The target is a DUF5071 domain-containing protein from Alphaproteobacteria: MTQEAVSRLCRIVPVLSDQLGPAQLDAAVRLLDALVHPLSSDDIRALMRLLPREGDLAHGLNWTILHAIEASPDWPLWDTLEDRESERVRIFLVRLANDGCHPPWERGEG

The starting binder is a nanobody (VHH) of 120 residues: EVQLVESGGGLVQPGGSLRLSCAASGFTSKDYSMAWFRQAPGKEREFVAESDRNGRTTYGASVVGRFTMSRDDSKNTVYLQMNSLRAEDTAVYYCAAFEERRAYSILSYWGQGTLVTVSS

Structure prediction before any mutation:
Amino acid sequence: MTQEAVSRLCRIVPVLSDQLGPAQLDAAVRLLDALVHPLSSDDIRALMRLLPREGDLAHGLNWTILHAIEASPDWPLWDTLEDRESERVRIFLVRLANDGCHPPWERGEG
Amino acid sequence: EVQLVESGGGLVQPGGSLRLSCAASGFTSKDYSMAWFRQAPGKEREFVAESDRNGRTTYGASVVGRFTMSRDDSKNTVYLQMNSLRAEDTAVYYCAAFEERRAYSILSYWGQGTLVTVSS
């Protein structure tokens, strides 16, 4: 079950990008500030879908979302981190590795 | 008013070194996660380095082993020491600050960027 603020964010924008108009950006900032923490696994999955696949920073909102996800006790969700072609996935993986956390498939398991 | 001002960019030869600074004002940097990003011409913005308020650093794969990020919270300043520079390091380098709340960061501040050109 996703919280209301996450559900509303998904309805406002298909993806968080630098191309958001001023009204969309303001609404997104307000909704992200209103998030109830820690995020549930369903919240994490929904927010991951809003992140751009390619290096768009969305005025920093994608980094804010990254930190909110990492603060959840349900993190990491390894099934969300399988697409190494995604820059955001690579960033999460580097940060997990820095904490000594490695995905099960990188240990030679395929 | 919150401001981040990058400096130290310029023209440098391949194999050279350059040190970038980011001076922060309007907030106390020790309460923030500080980061460097870069954007090369025709490419999307790339993560370079982040130092959280506990001093833990994380580097992008393309720069690990060559770049070192440090912070001097007494001066509200972060640094990026760039060694063994290559042509592909040519980019505008941006400093960013993310306000940390307990276990996560929200809403960032960004500098205007400083240009680094690595060329013969």

The site is largely helical. It offers nonpolar side chains (Val29, Leu32, Leu61, Trp63), polar ones (Thr64, His67, Asn98) and charges (Asp33, Glu70, Arg95, Asp99), while loops contribute His37, Leu57, His59 and Gly60. All structures and binding changes described here are computational predictions, not experimental observations. Numbering runs sequentially along each chain rather than by an antibody scheme. Each step mutates the parent sequence, meaning the best binder so far, and the contact partners named are always the target's.

Step 1 makes p.Ser108Pro in CDR3. The starting binder cannot be placed reliably on the target, so Ser108 has no assignable contacts. The result is a large predicted gain, and the mutant becomes the parent sequence. Pro108 rests against target Gly60. Proline restricts the backbone and may hold the loop in a shape that fits this surface.

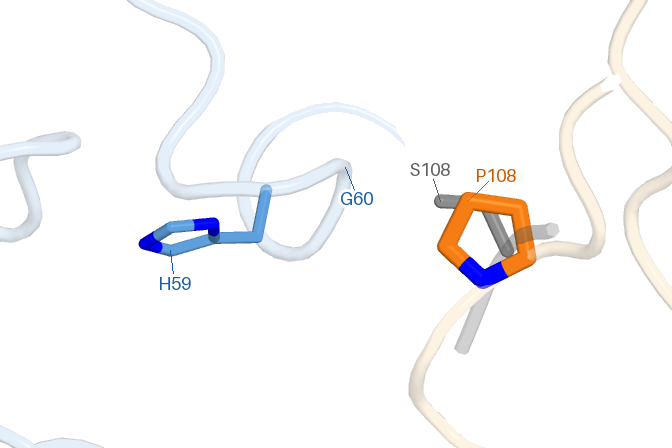
The mutation p.Ser108Pro, with the old side chain in gray, the new one in orange, and target His59 and Gly60 in blue. Here and below, any dashes link polar atoms that lie close in one sampled model; the description keeps to bonds found in a majority of the models.

Step 2 tries p.Phe98Asn/p.Ile106His in CDR3. Phe98 lies against target Trp63 and His67, while Ile106 contacts Val29, Leu32, Asp33, Leu61 and Thr64, with a backbone hydrogen bond to Thr64. The pair is expected to reduce affinity greatly and is dropped. Asn98 retains only Trp63, and His106 only the backbone bond. Both mutations put polar groups where nonpolar packing was, a likely cost that cannot be divided between them.

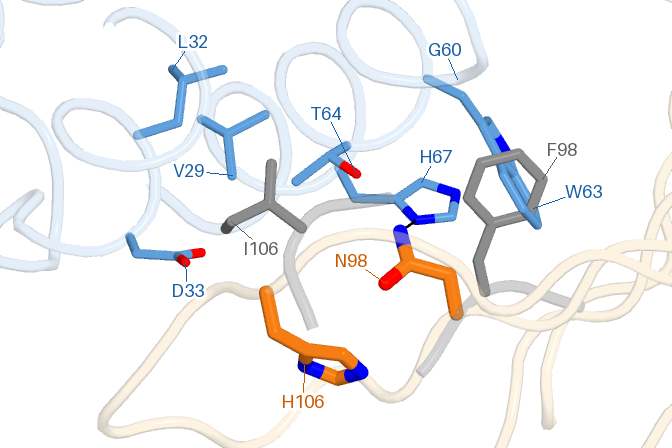
The p.Phe98Asn/p.Ile106His pair with target Val29, Leu32, Trp63, Thr64 and His67.

Step 3, p.Leu107Ala, shortens a CDR3 side chain that sits among target Val29, His59 and Leu61. A predicted loss follows, so leucine stays. Ala107 only grazes Leu61, which suggests that a methyl group is too small to cover this patch.

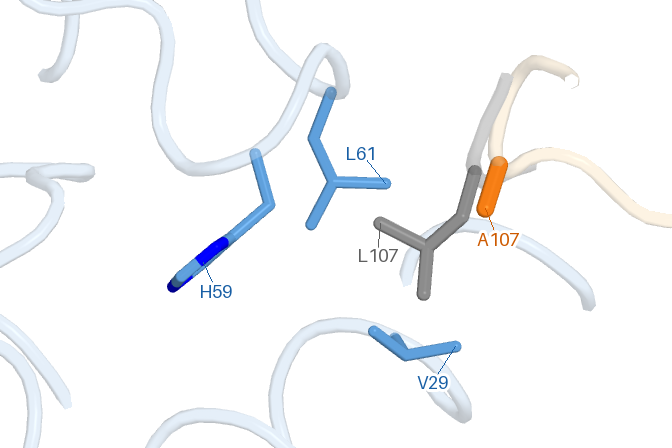
The p.Leu107Ala mutation beside target Val29, His59 and Leu61.

Step 4 is p.Arg102Asp/p.Leu107Gly. In CDR3, Arg102 leans on target His37 and Ala68, and Leu107 covers the patch just described. The predicted loss is large, and the parent sequence stands. The binder shifts, leaving Asp102 without a stable partner. Gly107 gains a backbone hydrogen bond to target Thr64, but binder Ile106 loses its own, along with its contacts to Leu32 and Asp33. New contacts elsewhere apparently cannot make up for the disturbed loop.

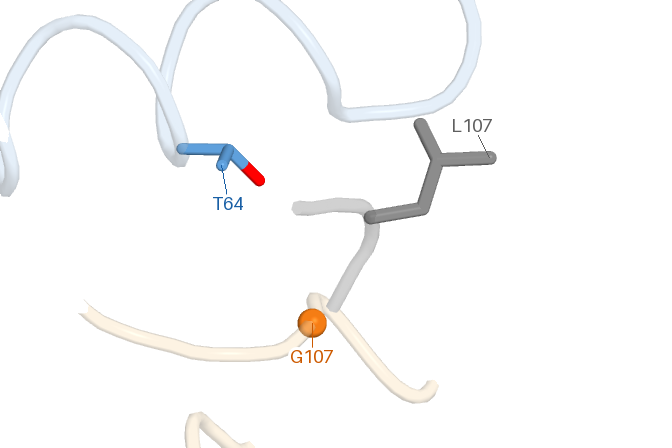
The p.Leu107Gly mutation near target Thr64, with the old binder superimposed on the new pose.

Step 5 makes p.Arg102Tyr alone, replacing the arginine that meets target His37 and Ala68. Predicted affinity is essentially unchanged, and arginine is retained. Tyr102 contacts His67 and Ala68 and hydrogen-bonds to the Ala68 backbone. One set of contacts seems to be exchanged for another of similar worth.

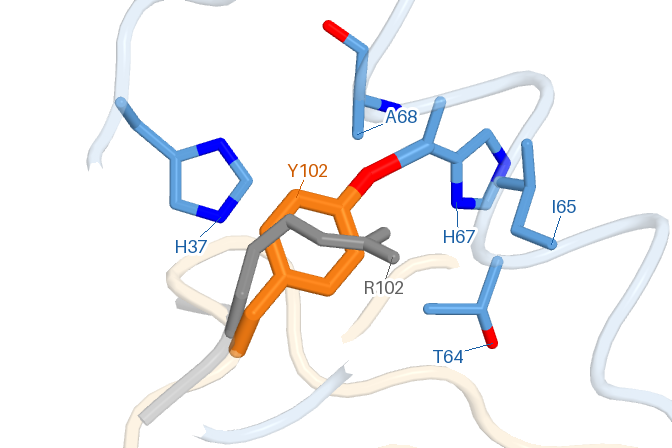
The p.Arg102Tyr mutation with target His37, His67 and Ala68.

Step 6 combines p.Ser33Pro/p.Arg56Gly/p.Ala103Val/p.Leu107Gly. Ser33 in CDR1 and Ala103 in CDR3 brush target His67 and Asp33, respectively. Arg56 in CDR2 forms a salt bridge with Asp99, and Leu107 meets Val29, His59 and Leu61. The set is expected to reduce affinity sharply and is discarded. Pro33 settles against His67, but the salt bridge disappears, and Val103 and Gly107 scarcely reach Thr64. Binder Ile106 again loses Leu32 and its bond to Thr64. This echo of step 4 makes Gly107 a suspect, though neither step isolates it.

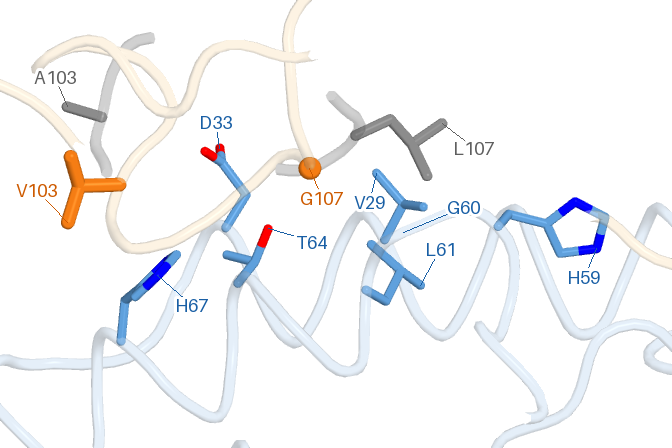
The p.Ala103Val/p.Leu107Gly mutations with target Val29, Asp33, His59, Leu61 and Thr64.

Step 7 introduces p.Glu50Tyr in CDR2. Glu50 lies against target Trp63, hydrogen-bonds to Trp63 and His67, and forms a salt bridge with Arg95. A large predicted loss keeps glutamate in place. The mutant has no reliable binding arrangement, probably because a bulky, neutral ring cannot replace a carboxylate that both accepts hydrogen bonds and balances a positive charge.

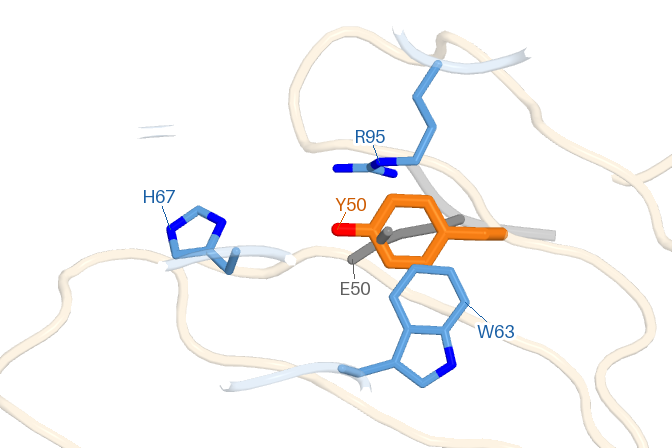
The p.Glu50Tyr mutation with target Trp63, His67 and Arg95.

Step 8 applies p.Ser33Gln/p.Thr58Arg/p.Phe98Arg/p.Leu107Ala. Ser33 skims target His67, and Thr58 in CDR2 touches and hydrogen-bonds to Arg95. Phe98 covers Trp63 and His67, and Leu107 covers Val29, His59 and Leu61. The outcome is a large predicted loss, and nothing is kept. The binder can no longer be placed with confidence. Ala107 is already unfavorable alone, and Arg58 may add repulsion from target Arg95.

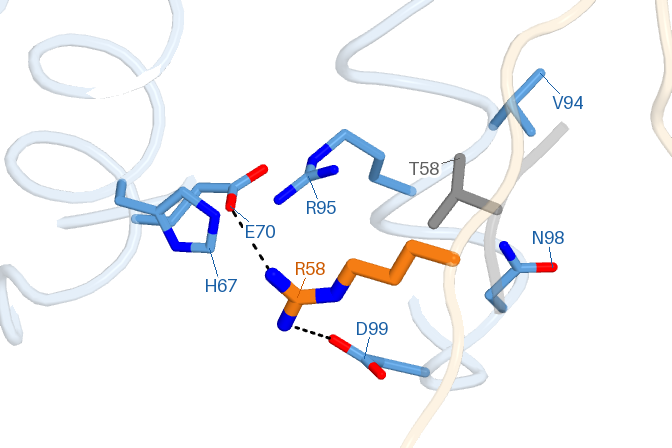
The p.Thr58Arg mutation with target Val94, Arg95, Asn98 and Asp99.

Step 9, p.Ala103Gly, trims a residue in marginal contact with target Asp33. The prediction is neutral, so the parent sequence remains. Gly103 has no lasting contact, while neighboring binder Tyr104 now meets His37, Ala68 and Ala71. The methyl group appears dispensable, although the added contacts bring no evident benefit.

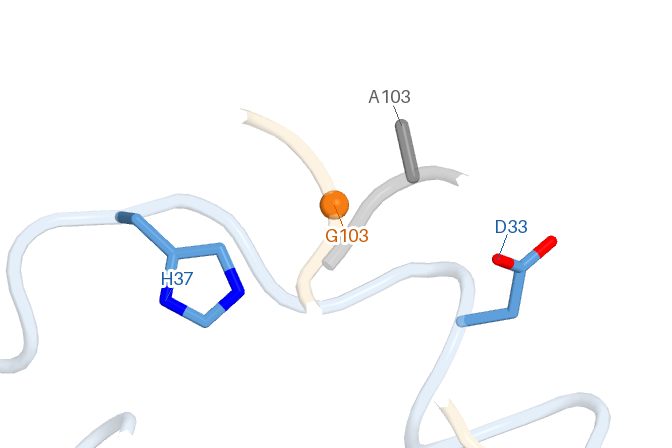
The p.Ala103Gly mutation near target Asp33 and His37.

Step 10 rearranges CDR2 charges with p.Asp52Arg/p.Thr58Asp. Asp52 has no regular partner, and Thr58 touches and hydrogen-bonds to target Arg95. The pair is expected to enhance affinity, and both mutations enter the parent sequence. Arg52 forms a salt bridge with Glu70, though it also approaches the like charge of Arg95. Asp58 pairs with Arg95 and hydrogen-bonds to Asn98. Better charge matching is a plausible reason, but neither mutation can be credited separately.

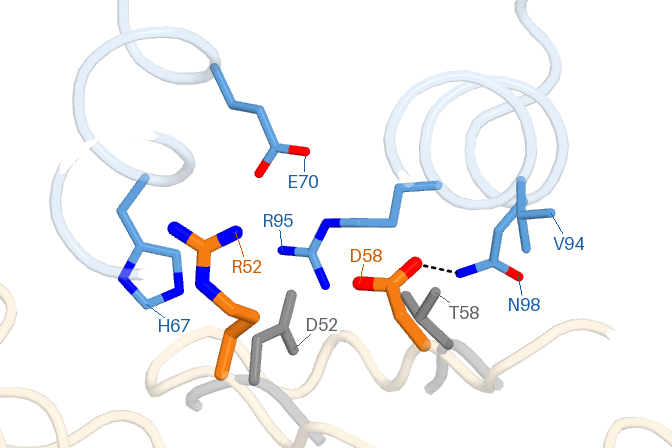
The p.Asp52Arg/p.Thr58Asp pair with target Glu70, Arg95 and Asn98.

Step 11 makes p.Ile106Pro. Here Ile106 contacts target Val29, Leu32, Asp33 and Leu61, and its backbone bonds to Thr64. There is a predicted gain, and proline is carried forward. Pro106 keeps all of these except Leu61, so the contacts do not explain the improvement. Its ring may stiffen CDR3 while preserving a nonpolar surface.

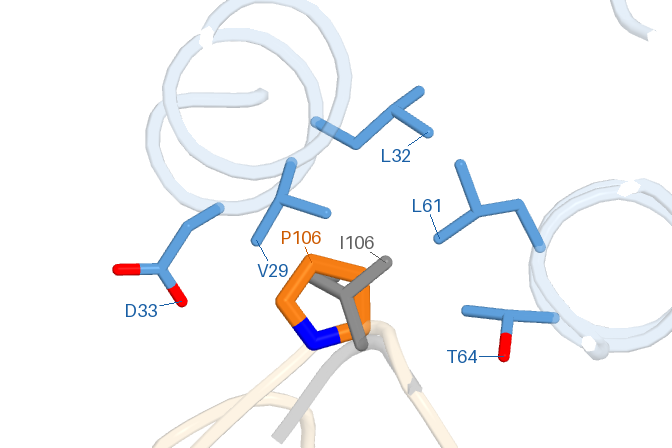
The p.Ile106Pro mutation with target Val29, Leu32, Asp33, Leu61 and Thr64.

Step 12 tests p.Thr57Arg/p.Phe98Leu/p.Arg102Lys/p.Ser105Arg. In CDR2, the Thr57 backbone hydrogen-bonds to target Asn98. In CDR3, Phe98 meets Trp63 and His67, Arg102 meets His37, and Ser105 grazes Asp33. The combination gives a predicted loss and is set aside. Leu98 still contacts Trp63 and His67 and adds Thr64, but Arg57 loses the backbone bond, Lys102 hardly reaches His37, and Arg105 finds no stable partner. Several small costs may be adding up.

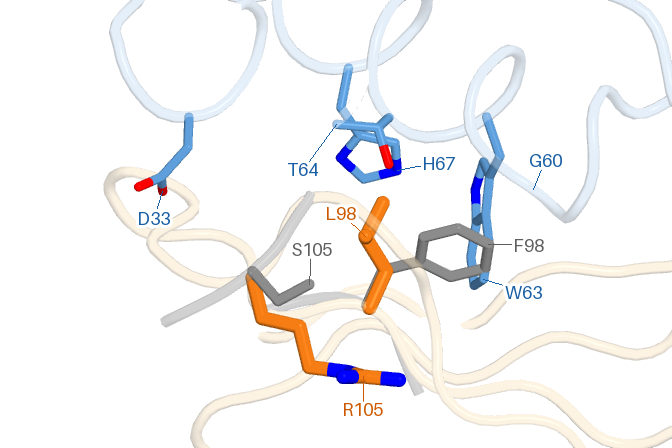
The p.Phe98Leu/p.Ser105Arg mutations with target Asp33, Trp63, Thr64 and His67.

Step 13, p.Arg56Ser, replaces an arginine that lies against target Asp99 in a salt bridge. Affinity is expected to stay about level, and Arg56 remains. Ser56 makes only faint contact, but binder Arg52 switches its salt bridge from Glu70 to Asp99, which may compensate.

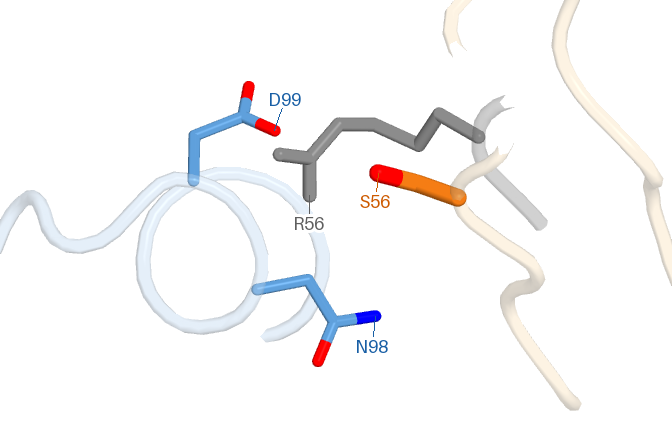
The p.Arg56Ser mutation beside target Asn98 and Asp99.

Step 14 replaces both arginines through p.Arg52Trp/p.Arg56Tyr. In the parent sequence they pair with target Glu70 and Asp99, respectively. This is expected to reduce affinity and is not adopted. Trp52 rests on His67, Tyr56 has no steady partner, and binder Thr57 loses its bond to Asn98. Binder Asp58 now lies near the like charge of Asp99. Taken with step 13, this suggests that the acidic patch favors some positive charge opposite it.

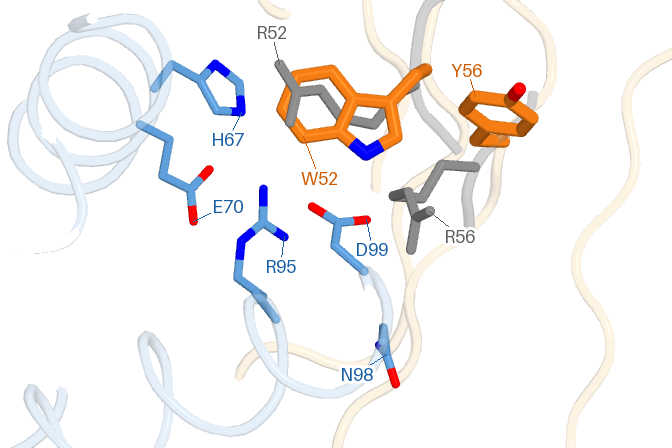
The p.Arg52Trp/p.Arg56Tyr pair with target His67, Glu70, Asn98 and Asp99.

Step 15 brings together p.Ser33Thr/p.Glu50Tyr/p.Thr57Val/p.Arg102Leu. Ser33 brushes target His67, Glu50 engages Trp63, His67 and Arg95, Thr57 bonds to Asn98, and Arg102 contacts His37. With a large predicted loss, the set is rejected. No dependable complex emerges. Tyr50 has the same effect alone in step 7, so it may suffice to explain this result.

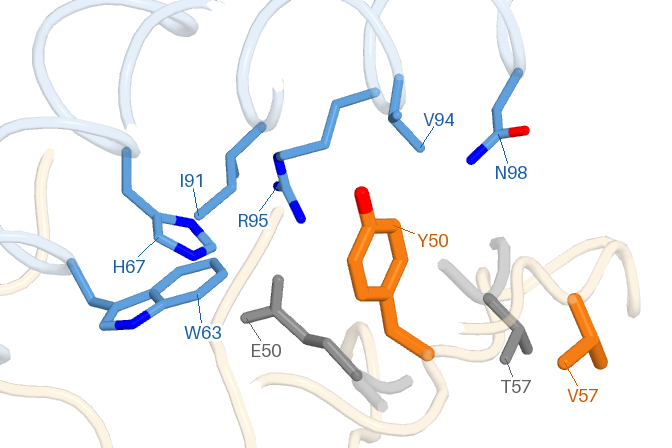
The p.Glu50Tyr/p.Thr57Val mutations with target Trp63, His67, Arg95 and Asn98.

Step 16, p.Tyr104Phe, removes the hydroxyl from a CDR3 residue that lightly touches target Asp33. No appreciable change is predicted, and the parent sequence keeps tyrosine. Phe104 lies against His37, His67 and Ala68, so the extra contacts alone are a poor guide to the outcome.

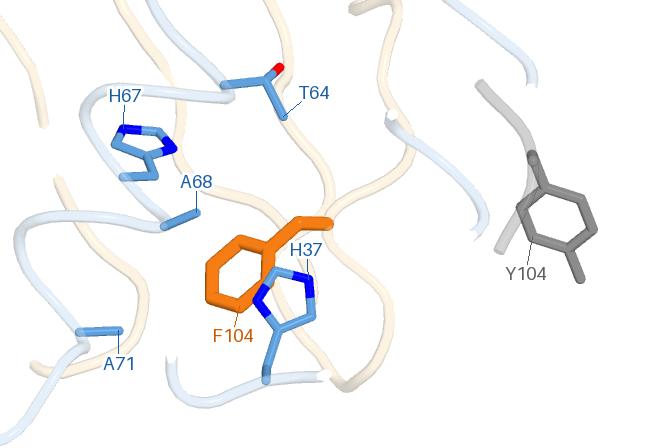
The p.Tyr104Phe mutation with target His37, His67 and Ala68, the old binder overlaid on the new pose.

Step 17 makes p.Asp58Val/p.Ala103Gly/p.Tyr104Phe/p.Ser105Ala. Asp58 has a salt bridge to target Arg95 and a hydrogen bond to Asn98, while the three CDR3 residues only skim Asp33. The set is expected to enhance affinity and joins the parent sequence. Phe104 contacts His37, His67, Ala68 and Ala71, the Ala105 backbone bonds to Thr64, and Gly103 has no stable contact. Val58 merely brushes Val94, Arg95 and Asn98, but binder Arg52 adds hydrogen bonds to Asn98 and the Arg95 backbone, plus a salt bridge to Asp99. Since Gly103 and Phe104 are each neutral alone, the benefit may come from Val58, Ala105 or the mutations acting together.

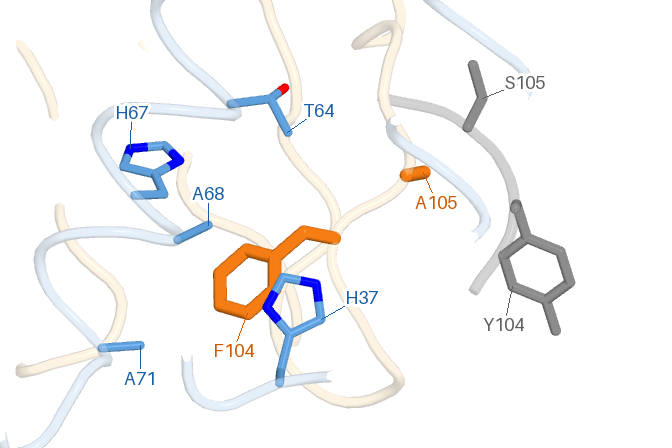
The p.Tyr104Phe/p.Ser105Ala mutations with target His37, Thr64, His67, Ala68 and Ala71, the old binder overlaid on the new pose.

The best design overall carries p.Asp52Arg/p.Thr58Val/p.Ala103Gly/p.Tyr104Phe/p.Ser105Ala/p.Ile106Pro/p.Ser108Pro. It has a confidently modelled interface and a large predicted gain over the start.

Its sequence is: EVQLVESGGGLVQPGGSLRLSCAASGFTSKDYSMAWFRQAPGKEREFVAESRRNGRTVYGASVVGRFTMSRDDSKNTVYLQMNSLRAEDTAVYYCAAFEERRGFAPLPYWGQGTLVTVSS

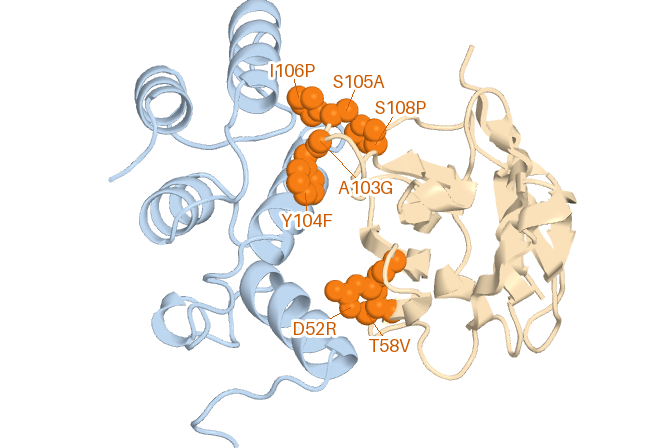
The whole final complex, with the target in pale blue, the binder in pale orange, and side chains that differ from the start as orange spheres.

Against this target, the predictions favor a nonpolar, conformationally restricted stretch of CDR3. Prolines at binder positions 106 and 108 flank a full-sized Leu107, together covering target Val29, Leu32 and His59 to Leu61, while the loop backbone bonds to Thr64. Target Trp63 is met by aromatic rings from binder Phe98 and framework Phe37 and Phe47. In CDR2, they favor a carboxylate at position 50 for target Trp63, His67 and Arg95, and positive charge, supplied by Arg52 and Arg56, facing Glu70 and Asp99. Binder positions 56, 102, 103 and 104 each tolerate the single mutation tried, and position 58 need not keep a salt bridge.

The predictions argue against shrinking Leu107 or putting tyrosine at position 50. On the evidence of paired mutations, they also disfavor polar residues at both 98 and 106, and aromatic rings in place of both Arg52 and Arg56.